Interviewer: The target is a CoA-binding domain-containing protein from Bacteroidota, and the binder is a 93-residue minibinder. What surface does the binder cover? Here are the two starting sequences.
Target: MTITKANIDIFLTHKNIAVIGASARTKKFGNEVIKELVKKGYAVYPIHLTAETLEGVKCYHSIGELPAEVQSIHISTNNKKANDIIVAAKQKGMTQIWVQQRSENEKTYDLANGVNMITNQCFLMHLGPVKGGHKFHRSIKSFFGKLPK
Starting binder: SEDEDLYEMFYQQALFLLEQFVDDNEDISEDEADDALDAFFARVLGAFYDIYLEENPGASPAAIASARAILARVRRELRAEGRATVEENARSR

Computed backbone of the complex, before any changes:
């Protein structure tokens, strides 16, 4: 599956976005995603089974509870959970799905039909205003791609 | 500021890698956590520093000192988060 700049740009135009993978107990990457989206003026819809708020934002308990205008979701759960979340998002009618780099597995790509799915990309390197972030991110991927697993 | 941008970039990328590391090593015991995290940070933040120098060959001594201080801050903050995650995983077993 090939991810284009156009696919990323389309995703970023949707200003109502669900986020799943943040934690109430520890700081996870999803927590940083919520914080950066709020900072950039997005309407953020964190999904968490029990927390009432995450990063000062009201939570929803499931994808099914999301308002209909929420068409985008960022998924930073582990790769064992991501595919079930993708299925639920598609069943809800969501069209914009970002699967955070590392959250996907080989079966994830079979779920891309009918939606704008972004995989193998770090969301915050595309959202943020940090100069040189894309170059730094490529250098990190290159460096760690050279190491044995 | 440039320092704030650098801090956020280092923090967010190191947090991403830390989360992956802990997920890939779910059986780290609480007794092993400090050594495992020290090894992780030495490798990862060492790489961040090397990449920073490569991308900023004209960096002043002051800029390099700031980058080192930022990396040390990131290490301290994320070590606490990594420790908490290891403890949470142990309780879930």
């Amino acid at each position: 599956m090939t991810i284009t700049k156009a696919n990323i740009d389309i995703f970023l135009t949707h200003k109502n976005i669900a986020v799943i993978g943040a934690s109430a107990r520890t700081k996870k990457f999803g927590n940083e995603v919520i914080k950066e989206l709020v900072k950039k003026g997005y309407a953020v819809y964190p999904i968490h089974l029990t927390a009432e708020t995450l990063e000062g934002v009201k939570c929803y308990h499931s994808i099914g509870e999301l308002p209909a205008e929420v068409q985008s979701i960022h998924i930073s759960t582990n790769n064992k959970k991501a595919n079930d979340i993708i299925v639920a998002a598609k069943q809800k009618g969501m069209t914009q799905i970002w699967v955070q780099q590392r959250s996907e597995n080989e079966k994830t790509y079979d779920l891309a039909n009918g939606v704008n799915m972004i995989t193998n990309q770090c969301f915050l390197m595309h959202l943020g205003p940090v100069k040189g972030g894309h170059k730094f991110h490529r250098s990190i991927k290159s460096f760690f791609g050279k190491l044995p697993k | 500021s440039e320092d704030e941008d650098l801090y956020e970039m280092f923090y967010q990328q190191a947090l991403f890698l830390l989360e992956q590391f802990v997920d890939d090593n779910e059986d780290i015991s609480e007794d092993e956590a400090d050594d495992a995290l020290d090894a992780f940070f030495a490798r990862v933040l060492g790489a961040f520093y090397d990449i920073y120098l490569e991308e900023n060959p004209g960096a002043s001594p002051a800029a390099i000192a700031s980058a080192r201080a930022i990396l040390a801050r990131v290490r301290r903050e994320l070590r606490a988060e990594g420790r908490a995650t290891v403890e949470e995983n142990a309780r879930s077993r």

Designer: It covers a greasy patch with a charged rim. Target residues Phe29, Leu124, Met125, Val130, Phe136, Ile140, Phe143 and Phe144 supply the grease. Arg25, Lys27, Lys28, Arg102 and Lys135 make much of the rim basic, while Glu32 and Glu36 add an acidic spot. The binder's helix 1 does most of the covering, with Met9, Phe10, Leu15 and Phe16 against the patch and Glu19 at Lys28. Helix 2 adds Phe48 and Ile51, and helix 3 runs along the basic edge. All of this is computed, not measured: the interfaces are model-built, and the effects on binding are predictions scored from those models.

Interviewer: Start on helix 3 of the binder. Should I expect p.Glu81Ala to boost binding?

Designer: Glu81 lies against the target's Lys27 and hydrogen-bonds to its backbone. No, I expect no change, so the starting design stays the best design so far. Ala81 only grazes Lys27; this contact at the rim probably contributes little by itself.

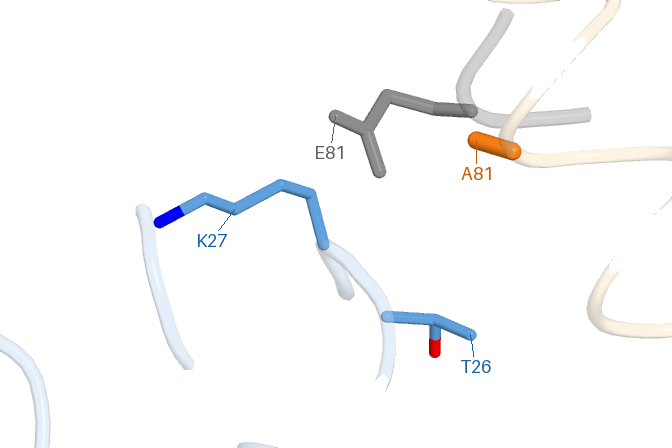
Close-up of p.Glu81Ala near target residues Thr26 and Lys27, with the old side chain gray, the new one orange and the target blue. These views use one predicted model apiece and draw its polar contacts as dashes; a bond that most other predictions lack is treated as absent in the text.

Interviewer: Say whether p.Thr85Gln, also on helix 3, raises binding. Thr85 makes only slight contact with the target's Thr26 and Lys28.

Designer: It does, by prediction, and the substitution is carried forward. Gln85 packs against Thr26 and Lys28, and its side chain hydrogen-bonds to the backbone of Lys27. The likely reason is that a larger polar side chain finds more to hold on this polar edge.

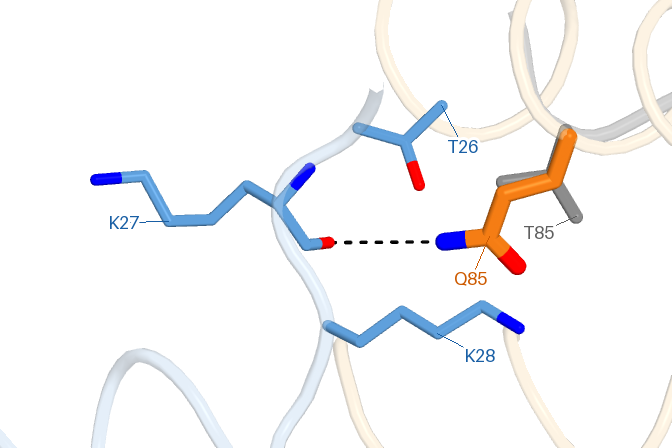
Close-up of p.Thr85Gln beside target residues Thr26, Lys27 and Lys28.

Interviewer: How does the p.Phe16Val/p.Glu19Tyr variant compare with the best design so far in its affinity for the target?

Designer: Both residues sit on helix 1. Phe16 packs on the target's Phe29, Gln100 and Gln101; Glu19 packs on Lys28 and hydrogen-bonds to the backbone of Phe29. The variant is predicted to fall far short, so it is dropped. The model no longer places the binder with confidence, so there are no new contacts to read. Losing an aromatic ring and an acid together is a plausible cause, but the pair can't be separated.

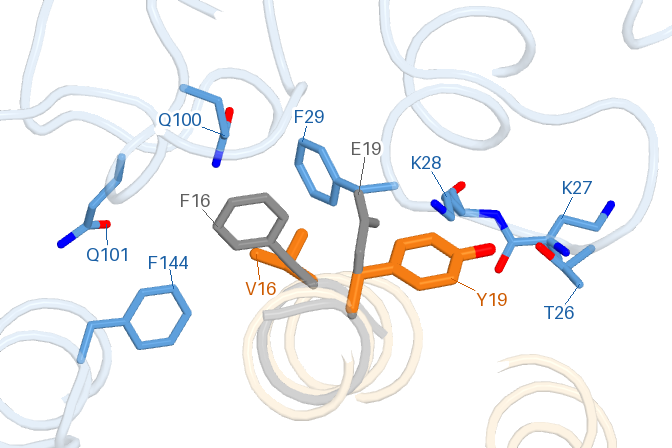
Close-up of p.Phe16Val/p.Glu19Tyr, laid onto the earlier design's pose, near target residues Lys28, Phe29, Gln100 and Gln101.

Interviewer: How is the thermodynamic favourability of binding affected by p.Asp23His, further along helix 1?

Designer: Asp23 merely brushes the target's Asn78. Even so, favourability is predicted to go down sharply, and Asp23 stays. No reliable pose comes back for His23, and so slight a contact doesn't explain so large a loss.

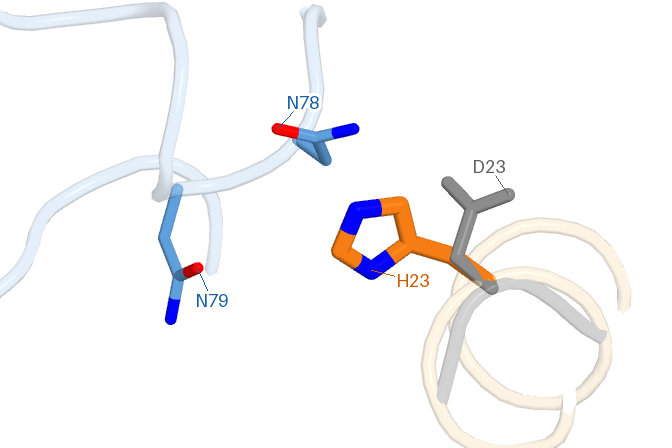
Close-up of p.Asp23His, laid onto the earlier design's pose, near target residues Asn78 and Asn79.

Interviewer: What is the net effect on binding when the best design so far is altered to give the p.Arg43Glu variant?

Designer: Arg43, on helix 2, lightly touches the target's Phe143, Leu147 and Pro148. No net effect is predicted, and Arg43 is kept. Glu43 still grazes Phe143 and Pro148. Neither charge has an evident partner there, which may be why reversing it matters so little.

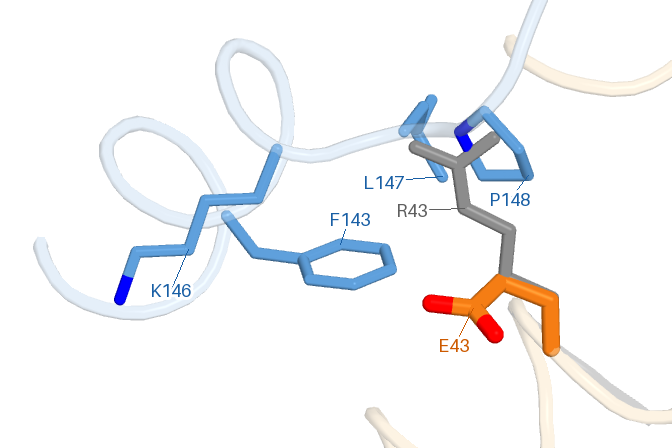
Close-up of p.Arg43Glu near target residues Phe143, Lys146, Leu147 and Pro148.

Interviewer: Should I expect p.Glu19Pro/p.Glu55Pro to boost binding?

Designer: Glu19 holds Lys28 and the backbone of Phe29 from helix 1. Glu55, on helix 2, packs on the target's Lys135 and hydrogen-bonds to Ser139. No, expect a steep decline; the variant is set aside. The predicted complex loses its definition. Proline tends to break helices, and here it also removes two acids, so the blame can't be divided.

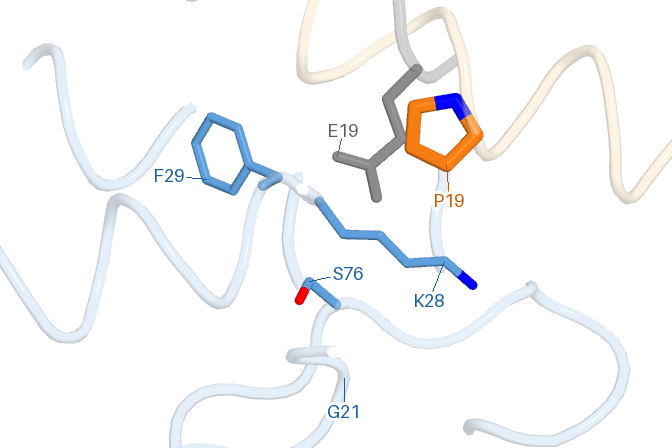
Close-up of p.Glu19Pro, from the double variant, near target residues Lys28, Phe29 and Ser76.

Interviewer: Back to position 85, where glutamine is now in place. Say whether p.Gln85Asn raises binding.

Designer: Gln85 packs on Thr26 and Lys28 and bonds to the backbone of Lys27. The substitution doesn't raise binding; the prediction is flat, and Gln85 stays. Asn85 hydrogen-bonds to Thr26 instead. Either amide seems able to satisfy this polar edge.

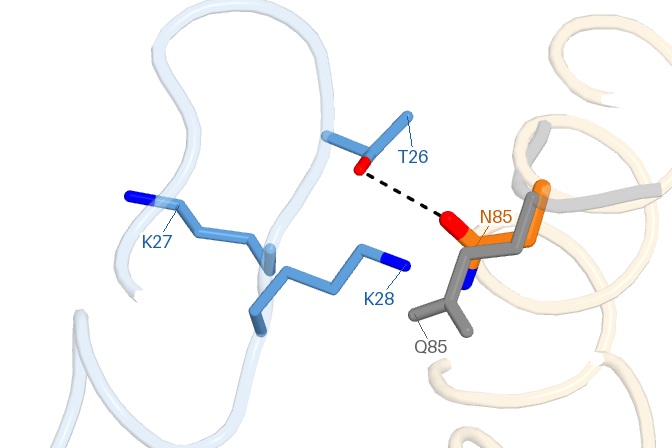
Close-up of p.Gln85Asn beside target residues Thr26, Lys27 and Lys28.

Interviewer: I would like to know how the p.Gln13Glu/p.Gln85Met variant compares with the best design so far.

Designer: Gln13, on helix 1, packs on the target's Met125, Ile140 and Phe144, while Gln85 has the contacts just described. The variant is predicted to fall short, and both glutamines remain. Its pose is uncertain. A charge placed against grease and the loss of a polar group at the rim could each hurt, but they were tried only together.

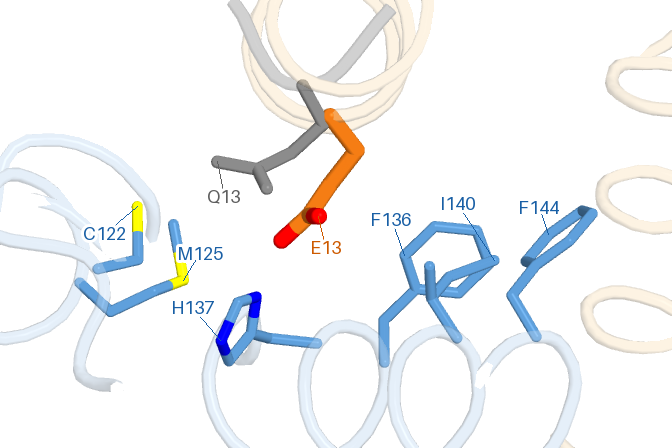
Close-up of p.Gln13Glu, from the double variant, near target residues Met125, Ile140 and Phe144.

Interviewer: How is the favourability of binding affected by p.Gln12Tyr on helix 1?

Designer: Gln12 packs on the target's Glu32 and Leu124 and hydrogen-bonds to Glu36. Favourability is predicted to go up, and Tyr12 is carried forward. It gives up the Glu36 bond but packs on Glu32, Leu124, Met125 and Pro129. An aromatic ring probably suits this largely nonpolar stretch better than an amide.

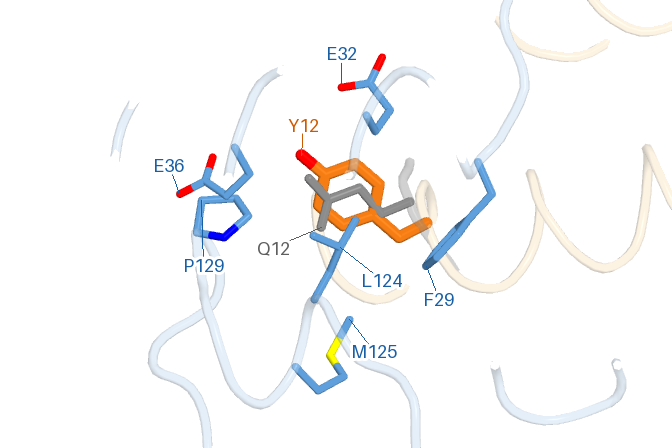
Close-up of p.Gln12Tyr near target residues Glu32, Glu36, Leu124, Met125 and Pro129.

Interviewer: What is the net effect of p.Glu88Asp, near the end of helix 3?

Designer: Glu88 packs on the target's Arg25 and Thr26 and forms a salt bridge with Arg25. A net gain is predicted, so Asp88 joins the best design so far. It makes the same contacts, salt bridge included. They show why an acid suits this spot, but not why the shorter one does better.

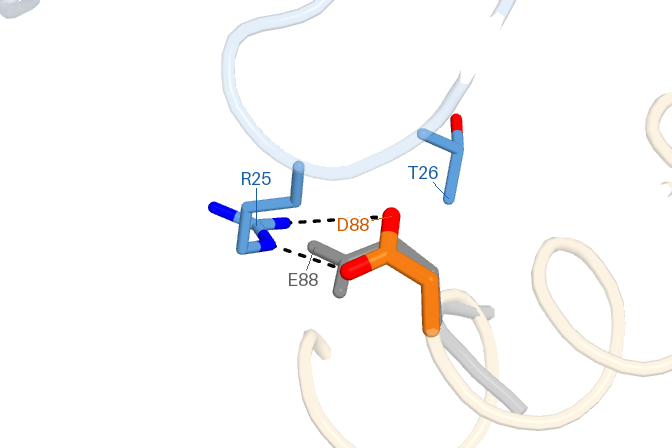
Close-up of p.Glu88Asp near target residues Arg25 and Thr26.

Interviewer: Should I expect p.Met9Tyr, on helix 1, to boost binding?

Designer: Met9 packs on the target's Met125, Phe136 and Ile140. No, expect a decline; Met9 is retained. Tyr9 keeps those contacts, adds His137, and hydrogen-bonds to the backbone of Phe136 and His137. The contacts therefore don't account for the loss, a reminder that more bonds needn't mean better predicted binding.

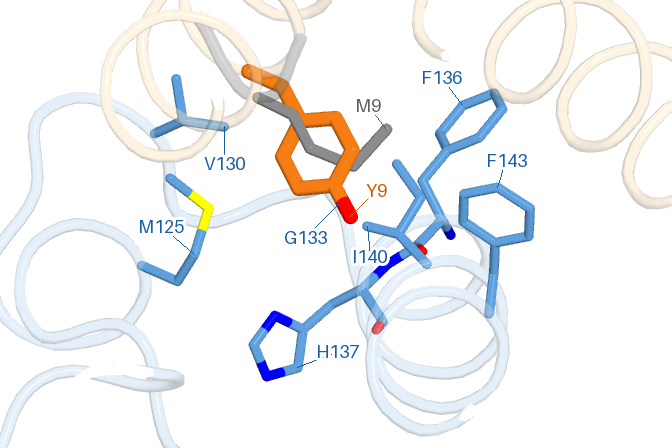
Close-up of p.Met9Tyr near target residues Met125, Phe136, His137 and Ile140.

Interviewer: Position 19 again, this time alone. Say whether p.Glu19Lys raises binding.

Designer: Glu19 still packs on Lys28 and bonds to the backbone of Phe29. The substitution doesn't raise binding; it is predicted to lower it greatly, and Glu19 stays. No dependable pose emerges. Putting a positive charge beside the target's Lys28 likely causes repulsion.

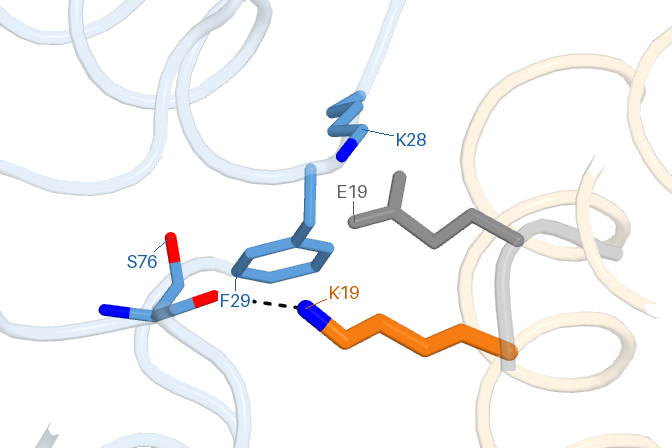
Close-up of p.Glu19Lys near target residues Lys28, Phe29 and Ser76.

Interviewer: And how does the p.Glu19Arg/p.Asn56Asp variant compare?

Designer: Glu19's contacts are unchanged, and Asn56, in a loop, just touches the target's Phe136. The variant is predicted to fall far short and is rejected, again without a trustworthy pose. Arg19 would face the same repulsion as lysine, though the share due to Asp56 is unknown.

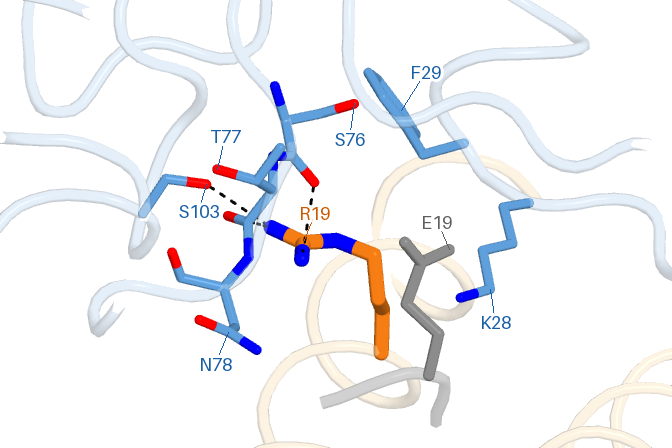
Close-up of p.Glu19Arg, from the double variant, near target residues Lys28, Phe29, Ser76 and Asn78.

Interviewer: How is favourability affected by p.Glu8Lys/p.Glu55Gln?

Designer: In the best design so far, Glu8 on helix 1 packs on the target's Pro129, and Glu55 on helix 2 packs on Ser139. Favourability is predicted to go up, and both substitutions are carried forward. Lys8 packs on Val130; Gln55 packs on Lys135 and Phe136 and hydrogen-bonds to Ser139. Tyr12 also regains a hydrogen bond to Glu36. A neutral amide may suit the mixed surface around Ser139, but the gain belongs to the pair.

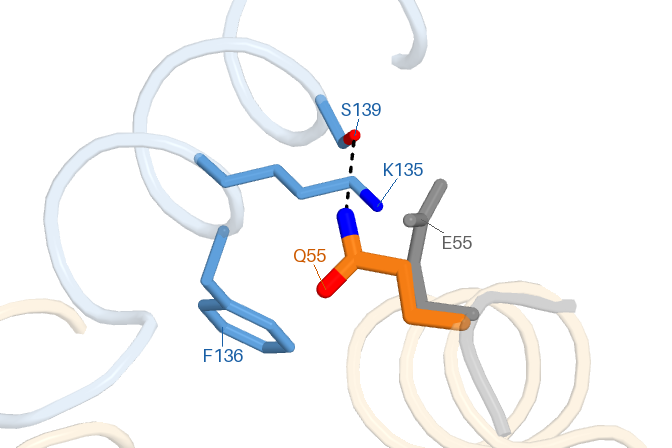
Close-up of p.Glu55Gln, from the double variant, near target residues Lys135, Phe136 and Ser139, with the old binder laid onto the new pose.

Interviewer: What is the net effect of p.Gln20Ser/p.Ala80Val?

Designer: Gln20, on helix 1, packs on the target's Leu147; Ala80, on helix 3, has no steady contact. A net gain is predicted, and both changes are kept. Ser20 packs on Arg102, while Val80 still touches nothing consistently. Those contacts don't explain the gain or show which substitution supplies it.

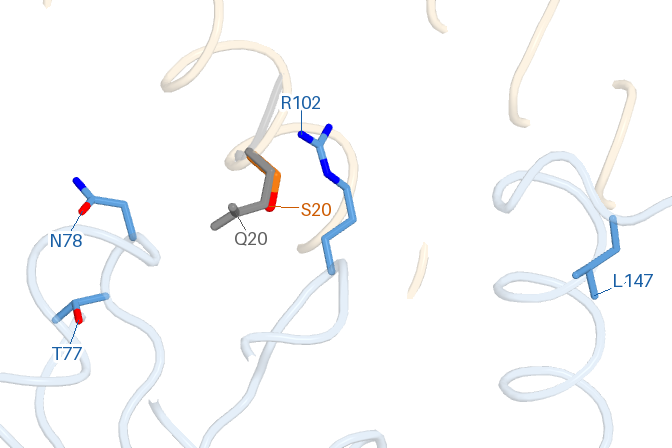
Close-up of p.Gln20Ser, from the double variant, near target residues Arg102 and Leu147.

Interviewer: Should I expect p.Leu15Gln/p.Phe16Asn to boost binding?

Designer: Leu15 packs on the target's Lys28 and Phe29, and Phe16 on Phe29, Gln100, Gln101 and Arg102. No, expect a decline; both original residues stay. Gln15 keeps only Phe29. Asn16 gains a hydrogen bond to Gln100 but loses Arg102. Swapping two nonpolar side chains for polar ones probably costs more than that bond returns.

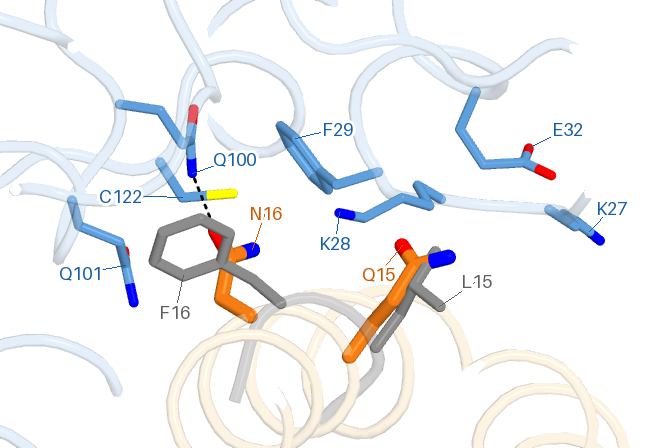
Close-up of p.Leu15Gln/p.Phe16Asn near target residues Lys28, Phe29, Gln100 and Gln101.

Interviewer: Which design finishes as the best?

Designer: The one carrying p.Glu8Lys/p.Gln12Tyr/p.Gln20Ser/p.Glu55Gln/p.Ala80Val/p.Thr85Gln/p.Glu88Asp. It is predicted to bind far better than the starting design, with a confidently modelled interface. Whether it really binds is unknown.
Final binder: SEDEDLYKMFYYQALFLLESFVDDNEDISEDEADDALDAFFARVLGAFYDIYLEQNPGASPAAIASARAILARVRRELRVEGRAQVEDNARSR

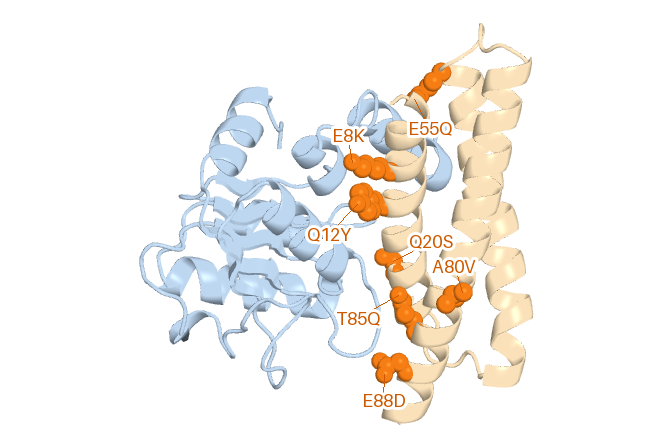
The whole final complex, target pale blue and binder pale orange, with the side chains that differ from the start shown as orange spheres.

Interviewer: So what does this target want from a binder?

Designer: The predictions favor a greasy, partly aromatic helix 1. Keep Met9 and Tyr12 over the patch around Met125, and Leu15 and Phe16 against Phe29, though those last two were only ever changed alongside other residues. Phe48 and Ile51 cover Phe136 and Ile140 from helix 2, but were never varied.

Around that core, match the basic rim. Position 19 wants its glutamate: every replacement is predicted to do far worse, although only lysine was tried alone. Keep Asp23 too; in the final model it pairs with Lys28. Position 88 wants an acid for Arg25, with aspartate favored over glutamate. Position 85 wants an amide, and glutamine and asparagine look equivalent. Glutamine at 55 looks suitable, with less certainty because it arrived with Lys8.

Avoid positive charge at position 19, and be wary of proline within the contact helices and of polar swaps at 15 and 16. Positions 43 and 81 look tolerant, so they matter less.